Engineer: The binder covers a largely hydrophobic surface of helices and loops on a ClpX-type ZB domain-containing protein from Enterobacteriaceae.

The target sequence is: MPSLTFSPKYIGFQEYQPDPEDLCSLCGGNFGKAAMIEGKDKIHICMECVDLLGVIKKERDDKRRDEAVTALHDEYFSHAPIDKVRDVLYELYDAIAAGKIPHIRID

The starting design, a 77-residue minibinder, is: SKAAIAFTIVKYVLLIMLRQSGLMPARPELERIIARYSRRLDAARGSERRQARIVKEFARELERMYRRAEAAARARQ

Predicted complex (target, then binder):
Amino acid sequence: MPSLTFSPKYIGFQEYQPDPEDLCSLCGGNFGKAAMIEGKDKIHICMECVDLLGVIKKERDDKRRDEAVTALHDEYFSHAPIDKVRDVLYELYDAIAAGKIPHIRID
Amino acid sequence: SKAAIAFTIVKYVLLIMLRQSGLMPARPELERIIARYSRRLDAARGSERRQARIVKEFARELERMYRRAEAAARARQ
Repeated sequence: MPSLTFSPKYIGFQEYQPDPEDLCSLCGGNFGKAAMIEGKDKIHICMECVDLLGVIKKERDDKRRDEAVTALHDEYFSHAPIDKVRDVLYELYDAIAAGKIPHIRID
Repeated sequence: SKAAIAFTIVKYVLLIMLRQSGLMPARPELERIIARYSRRLDAARGSERRQARIVKEFARELERMYRRAEAAARARQ
């Protein structure tokens, strides 16, 4: 059985010099190399930064989607109030983005 | 072409509207309308003004079909 011991340095709050590979390359947090995703050139990304990047990506994708639906309304359905066609235009956008509609792509 | 894109968008908007509303128009009538206006659009190649008018007429025809399907569904309530 391995024995559990507590180092005196944890009681005294000793200064600790972090290994650079234990630091997140994006936020600088000390999470330890094993708790992070490693990329090219020894880049390490902590799980908190992964979550934040996901939120940022979703916000940008949602903004792009909202802008595209507005543009579809203004170009093709300008005489209809957007409130009456919004759900249809969002489904159209999603179908185009998924490649389900021939001859039209989102740029 | 701009007219081909507009024709496709109008067609799929109607199809989506029917699905979201749970309406089922007569399939042969829908197919006949799409084919008729597709042929007219092709015949008007070279005239953007004529093609734009054809797409507007297509949209109106599809809207009338949607209203008929909606009225038929209400009558069944």

How do they meet?

Analyst: Every structure and effect here is computed by a model that predicts and rates the interface, and none is measured. The binder lays its first helix across the target. Its Ile5, Thr8 and Tyr12 meet the target loop holding Ile101 and Ile104, while its Ala6, Ile9 and Val13 cover target Tyr76 and Phe77. Further along, binder Ile16, Met17, Arg19 and Gln20 face the target helix bearing Asp87, Val88, Glu91 and Leu92.

Engineer: What does Val13Ile do to the binder?

Analyst: Predicted affinity is about the same. Valine touches target Phe77 and Val88, whereas isoleucine keeps Phe77 and trades Val88 for Leu89 and Leu92. Binder Met17 also reaches Phe77. The extra carbon seems to rearrange the packing without net benefit, so the starting design remains the parent, the design on which variants are built and judged.

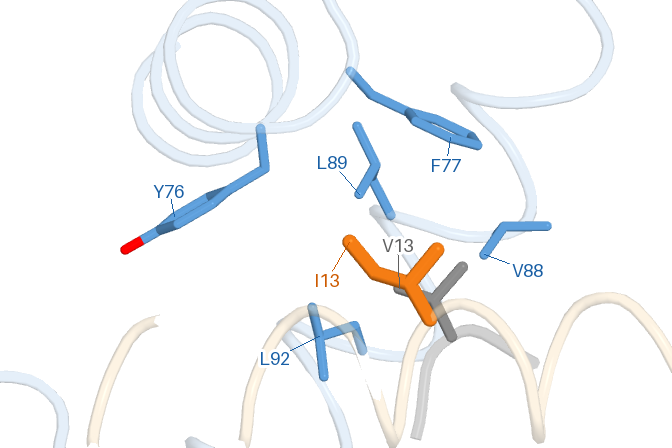
Val13Ile, with the old side chain gray, the new one orange, and target Tyr76, Phe77, Val88, Leu89 and Leu92 blue. Each close-up shows one of several predicted models, with close polar atoms joined by dashes; the text counts only contacts that most of the models share.

Engineer: And Met17Phe?

Analyst: That variant is predicted to bind more weakly. Methionine rests against target Val88, but with phenylalanine the binder cannot be placed reliably. A rigid ring may fit poorly where a flexible chain can adapt. Met17 stays.

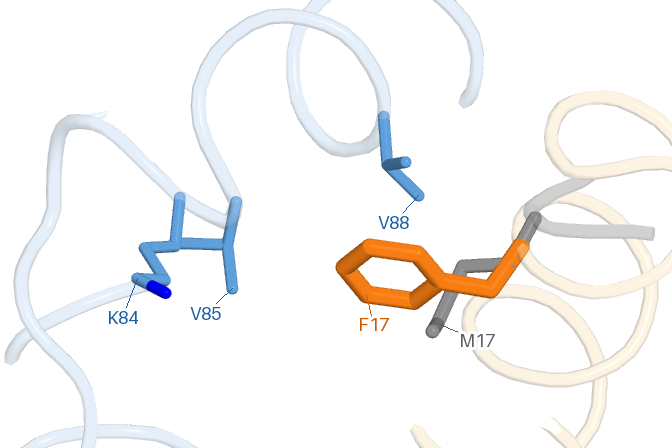
Met17Phe beside target Lys84, Val85 and Val88.

Engineer: How does Val10Tyr fare?

Analyst: Predicted affinity is higher. Valine makes no consistent contact with the target, while tyrosine lies against target Tyr76 and Phe77 and forms a hydrogen bond to the Tyr76 backbone. The longer, aromatic side chain apparently reaches a pair of rings that valine cannot. This variant becomes the parent.

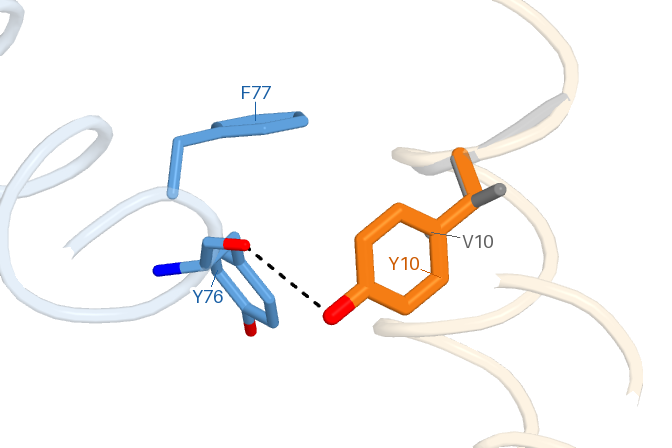
Val10Tyr with target Tyr76 and Phe77.

Engineer: What about Ile16Leu?

Analyst: It leaves predicted affinity essentially unchanged. Both isomers contact target Val88, Glu91 and Leu92, which suggests that either branching pattern fits. Elsewhere, binder Met17 gains target Val85 and binder Glu70 forms a salt bridge with target Lys84, while binder Gln20 loses its hydrogen bond to Glu91. The parent keeps Ile16.

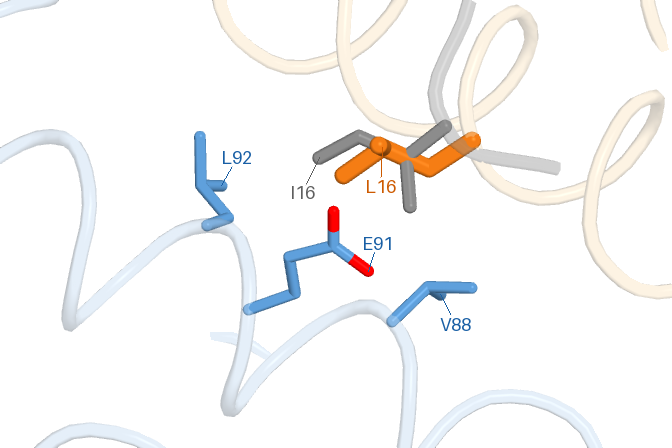
Ile16Leu among target Val88, Glu91 and Leu92.

Engineer: What happens with Ala6Gln + Val13Ile + Ile16Tyr?

Analyst: Predicted affinity is far lower, and the parent stands. In the parent, Ala6 touches target Tyr76, and Val13 and Ile16 cover the patch around target Val88. The variant has no dependable arrangement on the target. Since Val13Ile is neutral alone, crowding by glutamine or tyrosine is plausible, but neither can be singled out.

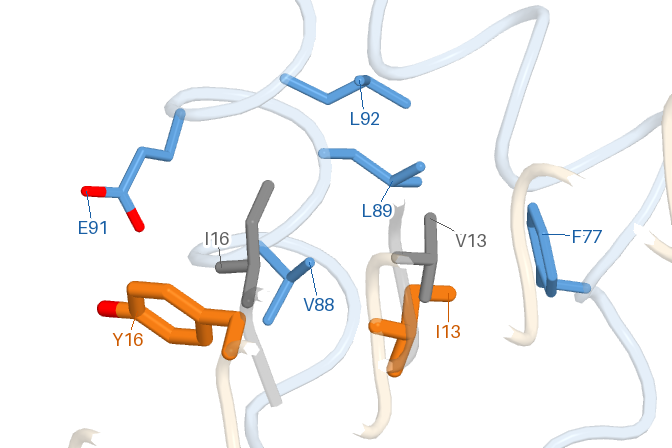
Ile16Tyr and Val13Ile with target Phe77, Val88, Leu89, Glu91 and Leu92.

Engineer: And Val13Ala?

Analyst: This variant is predicted to bind more tightly. Alanine keeps the contact with target Phe77 and gives up Val88, while binder Gln20 recovers a hydrogen bond to the target Asp87 backbone that the parent lacks. A smaller side chain may let the helix settle better against the target. Ala13 is carried forward alongside Tyr10.

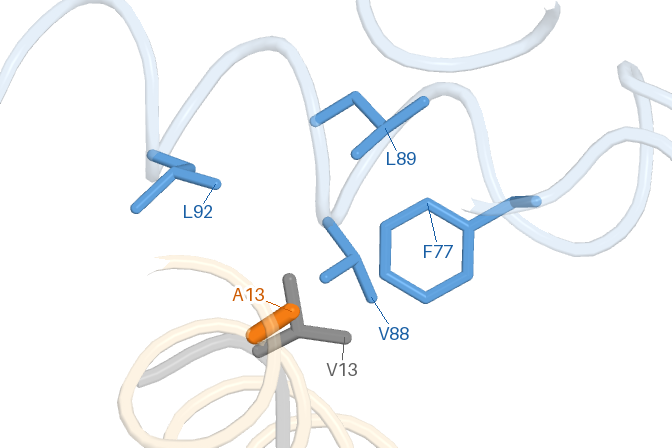
Val13Ala near target Phe77, Val88, Leu89 and Leu92.

Engineer: How does Thr8Leu + Tyr10Leu + Arg19His compare?

Analyst: It is predicted to bind much more weakly. The parent has Thr8 against target Ile104, Tyr10 on target Tyr76 and Phe77, and Arg19 in a salt bridge with target Glu91. The variant's placement is too uncertain to read contacts from. Leucine lacks tyrosine's ring and hydroxyl, and histidine is shorter than arginine and mostly uncharged, but each mutation's share is unknown. None is kept.

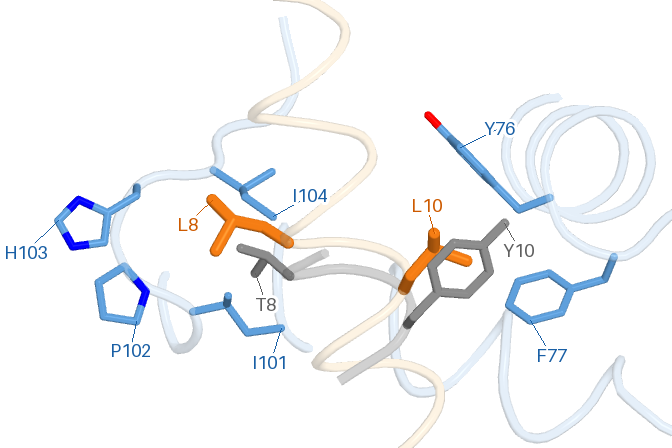
Thr8Leu and Tyr10Leu with target Tyr76, Phe77 and Ile101 through Ile104.

Engineer: What does Ser38Glu do?

Analyst: Predicted affinity holds roughly level. Position 38 lies on the binder's second helix, where neither serine nor glutamate engages the target, so the new charge presumably has no partner there. The parent is unchanged.

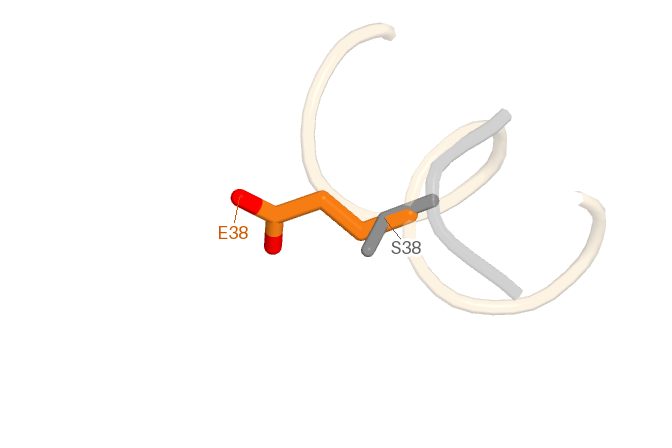
Ser38Glu, with no target residue close enough to be drawn.

Engineer: And Ile9Val + Tyr10Phe + Met17Ile?

Analyst: Together they give lower predicted affinity and are set aside. Binder Ile9 touches target Tyr76, Phe77, Leu92 and Ile104, but valine reaches only the two rings. Phe10 keeps tyrosine's packing without its hydrogen bond, and Ile17 meets target Val88 as methionine does. The shorter reach at position 9 could matter, though this variant cannot separate it from the other changes.

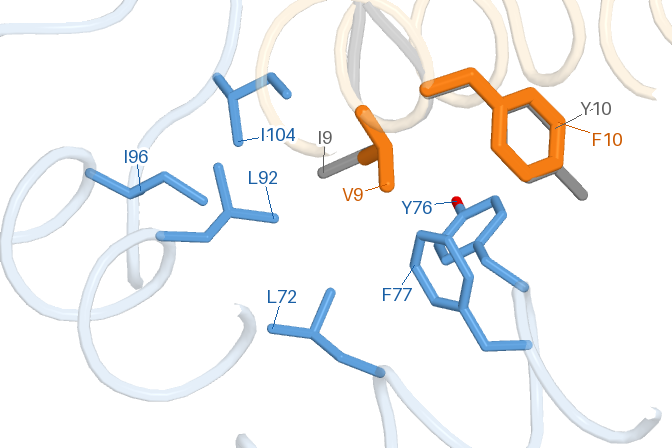
Ile9Val and Tyr10Phe with target Leu72, Tyr76, Phe77, Leu92, Ile96 and Ile104.

Engineer: What is the effect of Arg19Val?

Analyst: The binder is predicted to bind more weakly. Its long, positively charged arginine pairs with target Glu91, whereas the short, neutral valine finds no lasting contact. Losing that salt bridge is the likely cost, so Arg19 stays.

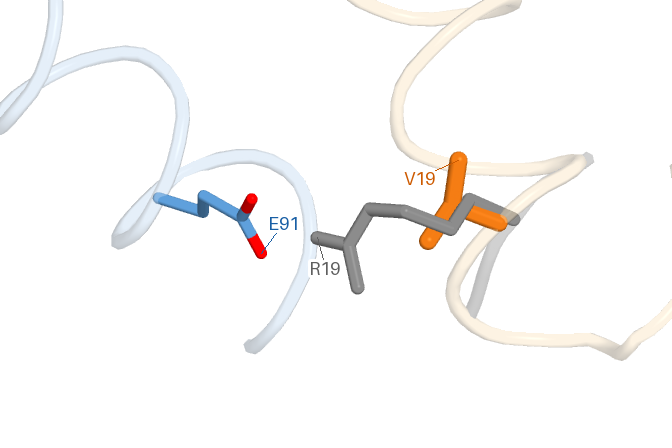
Arg19Val with target Glu91.

Engineer: What about Ala4Leu + Tyr10Phe + Leu14Tyr?

Analyst: Predicted affinity is higher, and all three enter the parent. Neither Ala4 nor Leu14 has a stable target contact, but Leu4 rests on target His103 and Tyr14 just grazes target Phe77. Phe10 stays against target Tyr76 and Phe77 without the hydrogen bond, and binder Ile5 regains target Ile104. Broader coverage may explain the gain, although no single mutation can take the credit. The hydroxyl at position 10 appears dispensable in this combination.

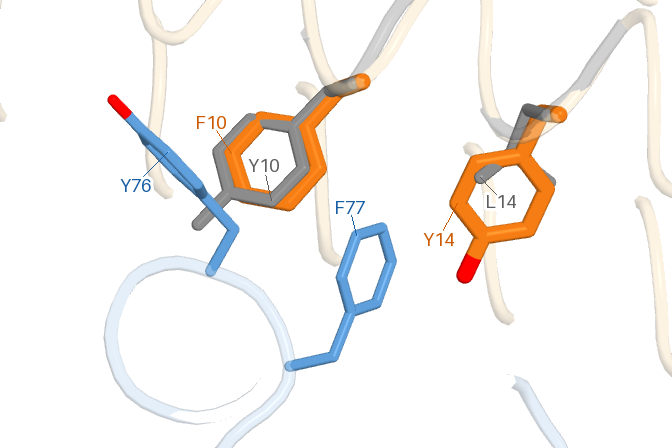
Tyr10Phe and Leu14Tyr beside target Tyr76 and Phe77.

Engineer: How does Ile9Gly fare?

Analyst: Its predicted affinity is far lower. Isoleucine spans target Tyr76, Leu92 and Ile104, linking separate stretches of the target chain, while glycine only brushes the last two. That probably leaves a hydrophobic hollow unfilled, and glycine may also loosen the helix. The parent retains Ile9.

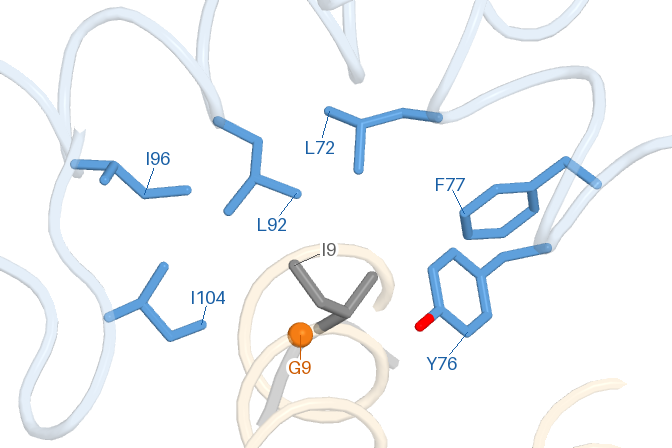
Ile9Gly amid target Leu72, Tyr76, Phe77, Leu92, Ile96 and Ile104.

Engineer: And Tyr12Gly?

Analyst: This one is predicted to bind more weakly and is not kept. The tyrosine lies on Ile101 and Pro102 of the target loop. Glycine loses both and makes only a glancing contact with target Leu92. Binder Met17 picks up target Phe77, but that apparently cannot make up for uncovering the loop.

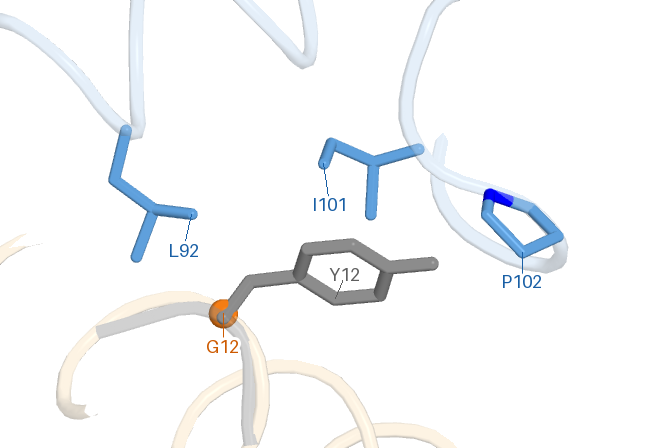
Tyr12Gly with target Leu92, Ile101 and Pro102.

Engineer: What happens with Ile16Arg?

Analyst: Predicted affinity is much lower. Arginine still touches target Val88 and forms a salt bridge with Glu91, but loses isoleucine's contact with Leu92. Meanwhile, binder Arg19 loses its own bridge to Glu91, and binder Gln20 loses both its packing and its hydrogen bond with target Asp87. The new charge seems to take over a neighbor's partner while sacrificing hydrophobic contact. Ile16 remains.

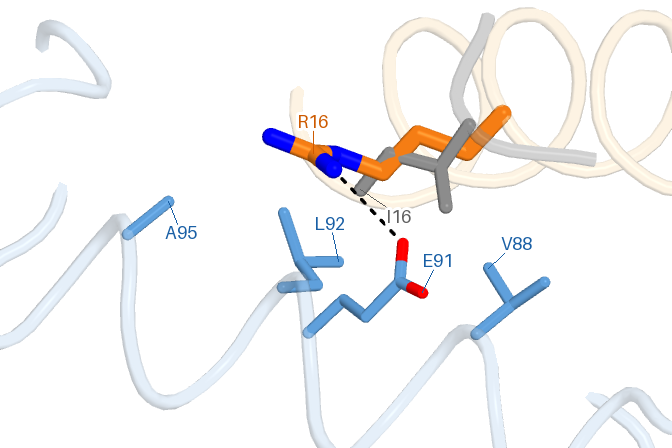
Ile16Arg near target Val88, Glu91, Leu92 and Ala95.

Engineer: How about Ala13Trp?

Analyst: The variant is predicted to bind far more weakly, so Ala13 stays. Tryptophan keeps alanine's contact with target Phe77 and adds Val88, and binder Ile9 gains Phe77 too. Those contacts do not explain the loss. With alanine favored over valine, and isoleucine level with valine, one inference is that the site tolerates moderate bulk but seats the helix best with very little.

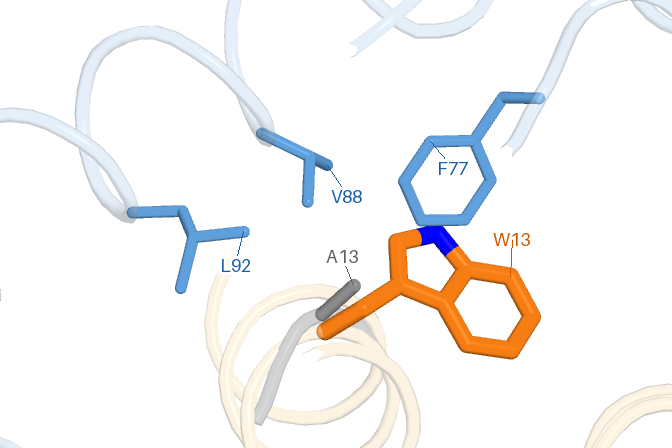
Ala13Trp with target Phe77, Val88 and Leu92.

Engineer: What does Phe10Thr do?

Analyst: It lowers predicted affinity. Phenylalanine lies against target Tyr76 and Phe77, while threonine has no persistent contact, although binder Ile9 gains target Leu72 and Phe77. Threonine is short and branched like the original valine, which supports the idea that this position benefits from a ring's reach. The parent keeps Phe10.

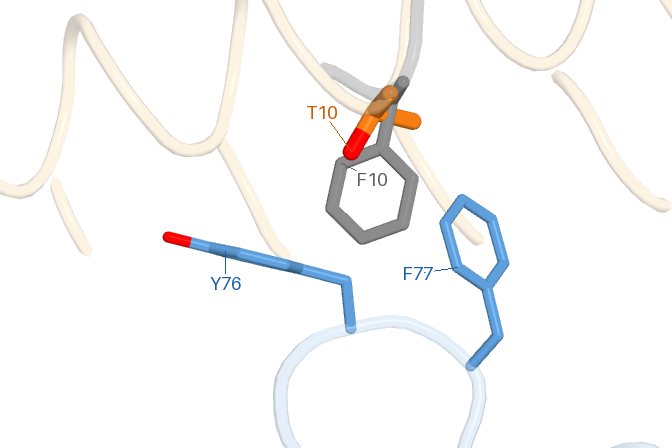
Phe10Thr beside target Tyr76 and Phe77.

Engineer: And Ile16Val?

Analyst: Predicted affinity is lower, and the parent stands. Valine retains target Val88 and Glu91 but falls short of Leu92. Isoleucine and leucine both reach that residue and fare alike, while valine and arginine both miss it, so hydrophobic contact with Leu92 probably matters.

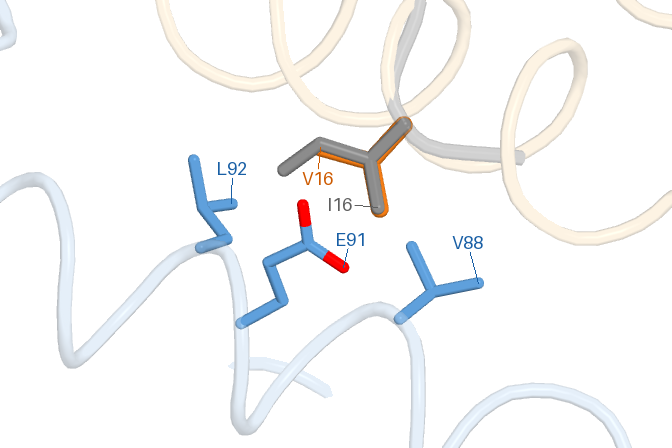
Ile16Val with target Val88, Glu91 and Leu92.

Engineer: How does Ile9Lys compare?

Analyst: It is predicted to bind much more weakly and is not adopted. Isoleucine sits among target Tyr76, Leu92 and Ile104, and with lysine no trustworthy binding geometry emerges. Burying a charge in those largely nonpolar surroundings would likely be costly.

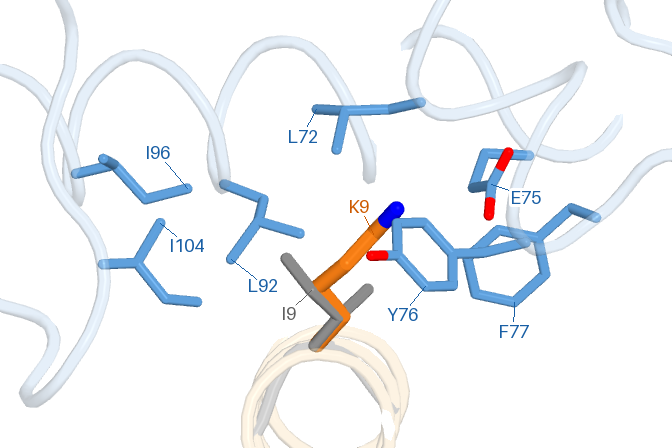
Ile9Lys laid onto the parent's pose, with target Leu72, Glu75, Tyr76, Phe77, Leu92, Ile96 and Ile104.

Engineer: Which design ranks highest overall?

Analyst: The one carrying Ala4Leu + Val10Phe + Val13Ala + Leu14Tyr relative to the start. Its predicted affinity is far higher than the starting design's, and its interface is modelled with confidence.

Its sequence is: SKALIAFTIFKYAYLIMLRQSGLMPARPELERIIARYSRRLDAARGSERRQARIVKEFARELERMYRRAEAAARARQ

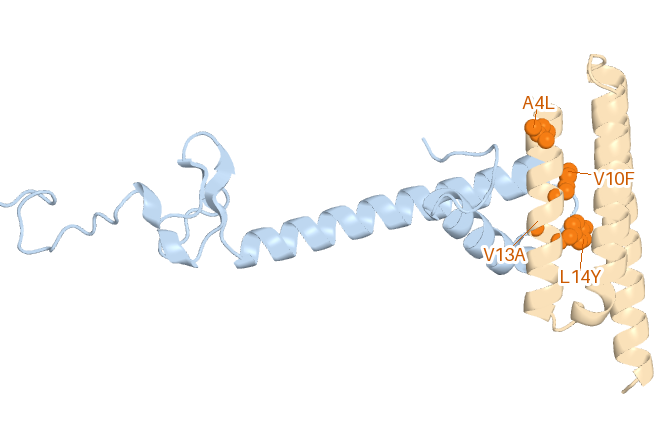
The whole final complex, with the target pale blue, the binder pale orange and the side chains that differ from the start as orange spheres.

Engineer: So what does this target want from a binder?

Analyst: The predictions favor a helix with a hydrophobic face of carefully matched sizes. At its center, binder position 9 suits isoleucine, spanning target Tyr76, Leu92 and Ile104, and position 16 suits isoleucine or leucine, long enough to reach target Leu92. Between them, position 13 does best as alanine. On the flanks, the predictions favor an aromatic ring at position 10 against target Tyr76 and Phe77, and tyrosine at 12 over target Ile101 and Pro102. Further along, they favor methionine over phenylalanine at 17, and arginine at 19 to pair with target Glu91. Binder Leu4, Tyr14 and the Gln20 hydrogen bond to target Asp87 belong to the best design, though their separate worth is unknown.

The changes to avoid, by these predictions, are glycine at binder position 9 or 12, positive charge at 9 or 16, a large ring at 13, and short side chains at 10, 16 or 19.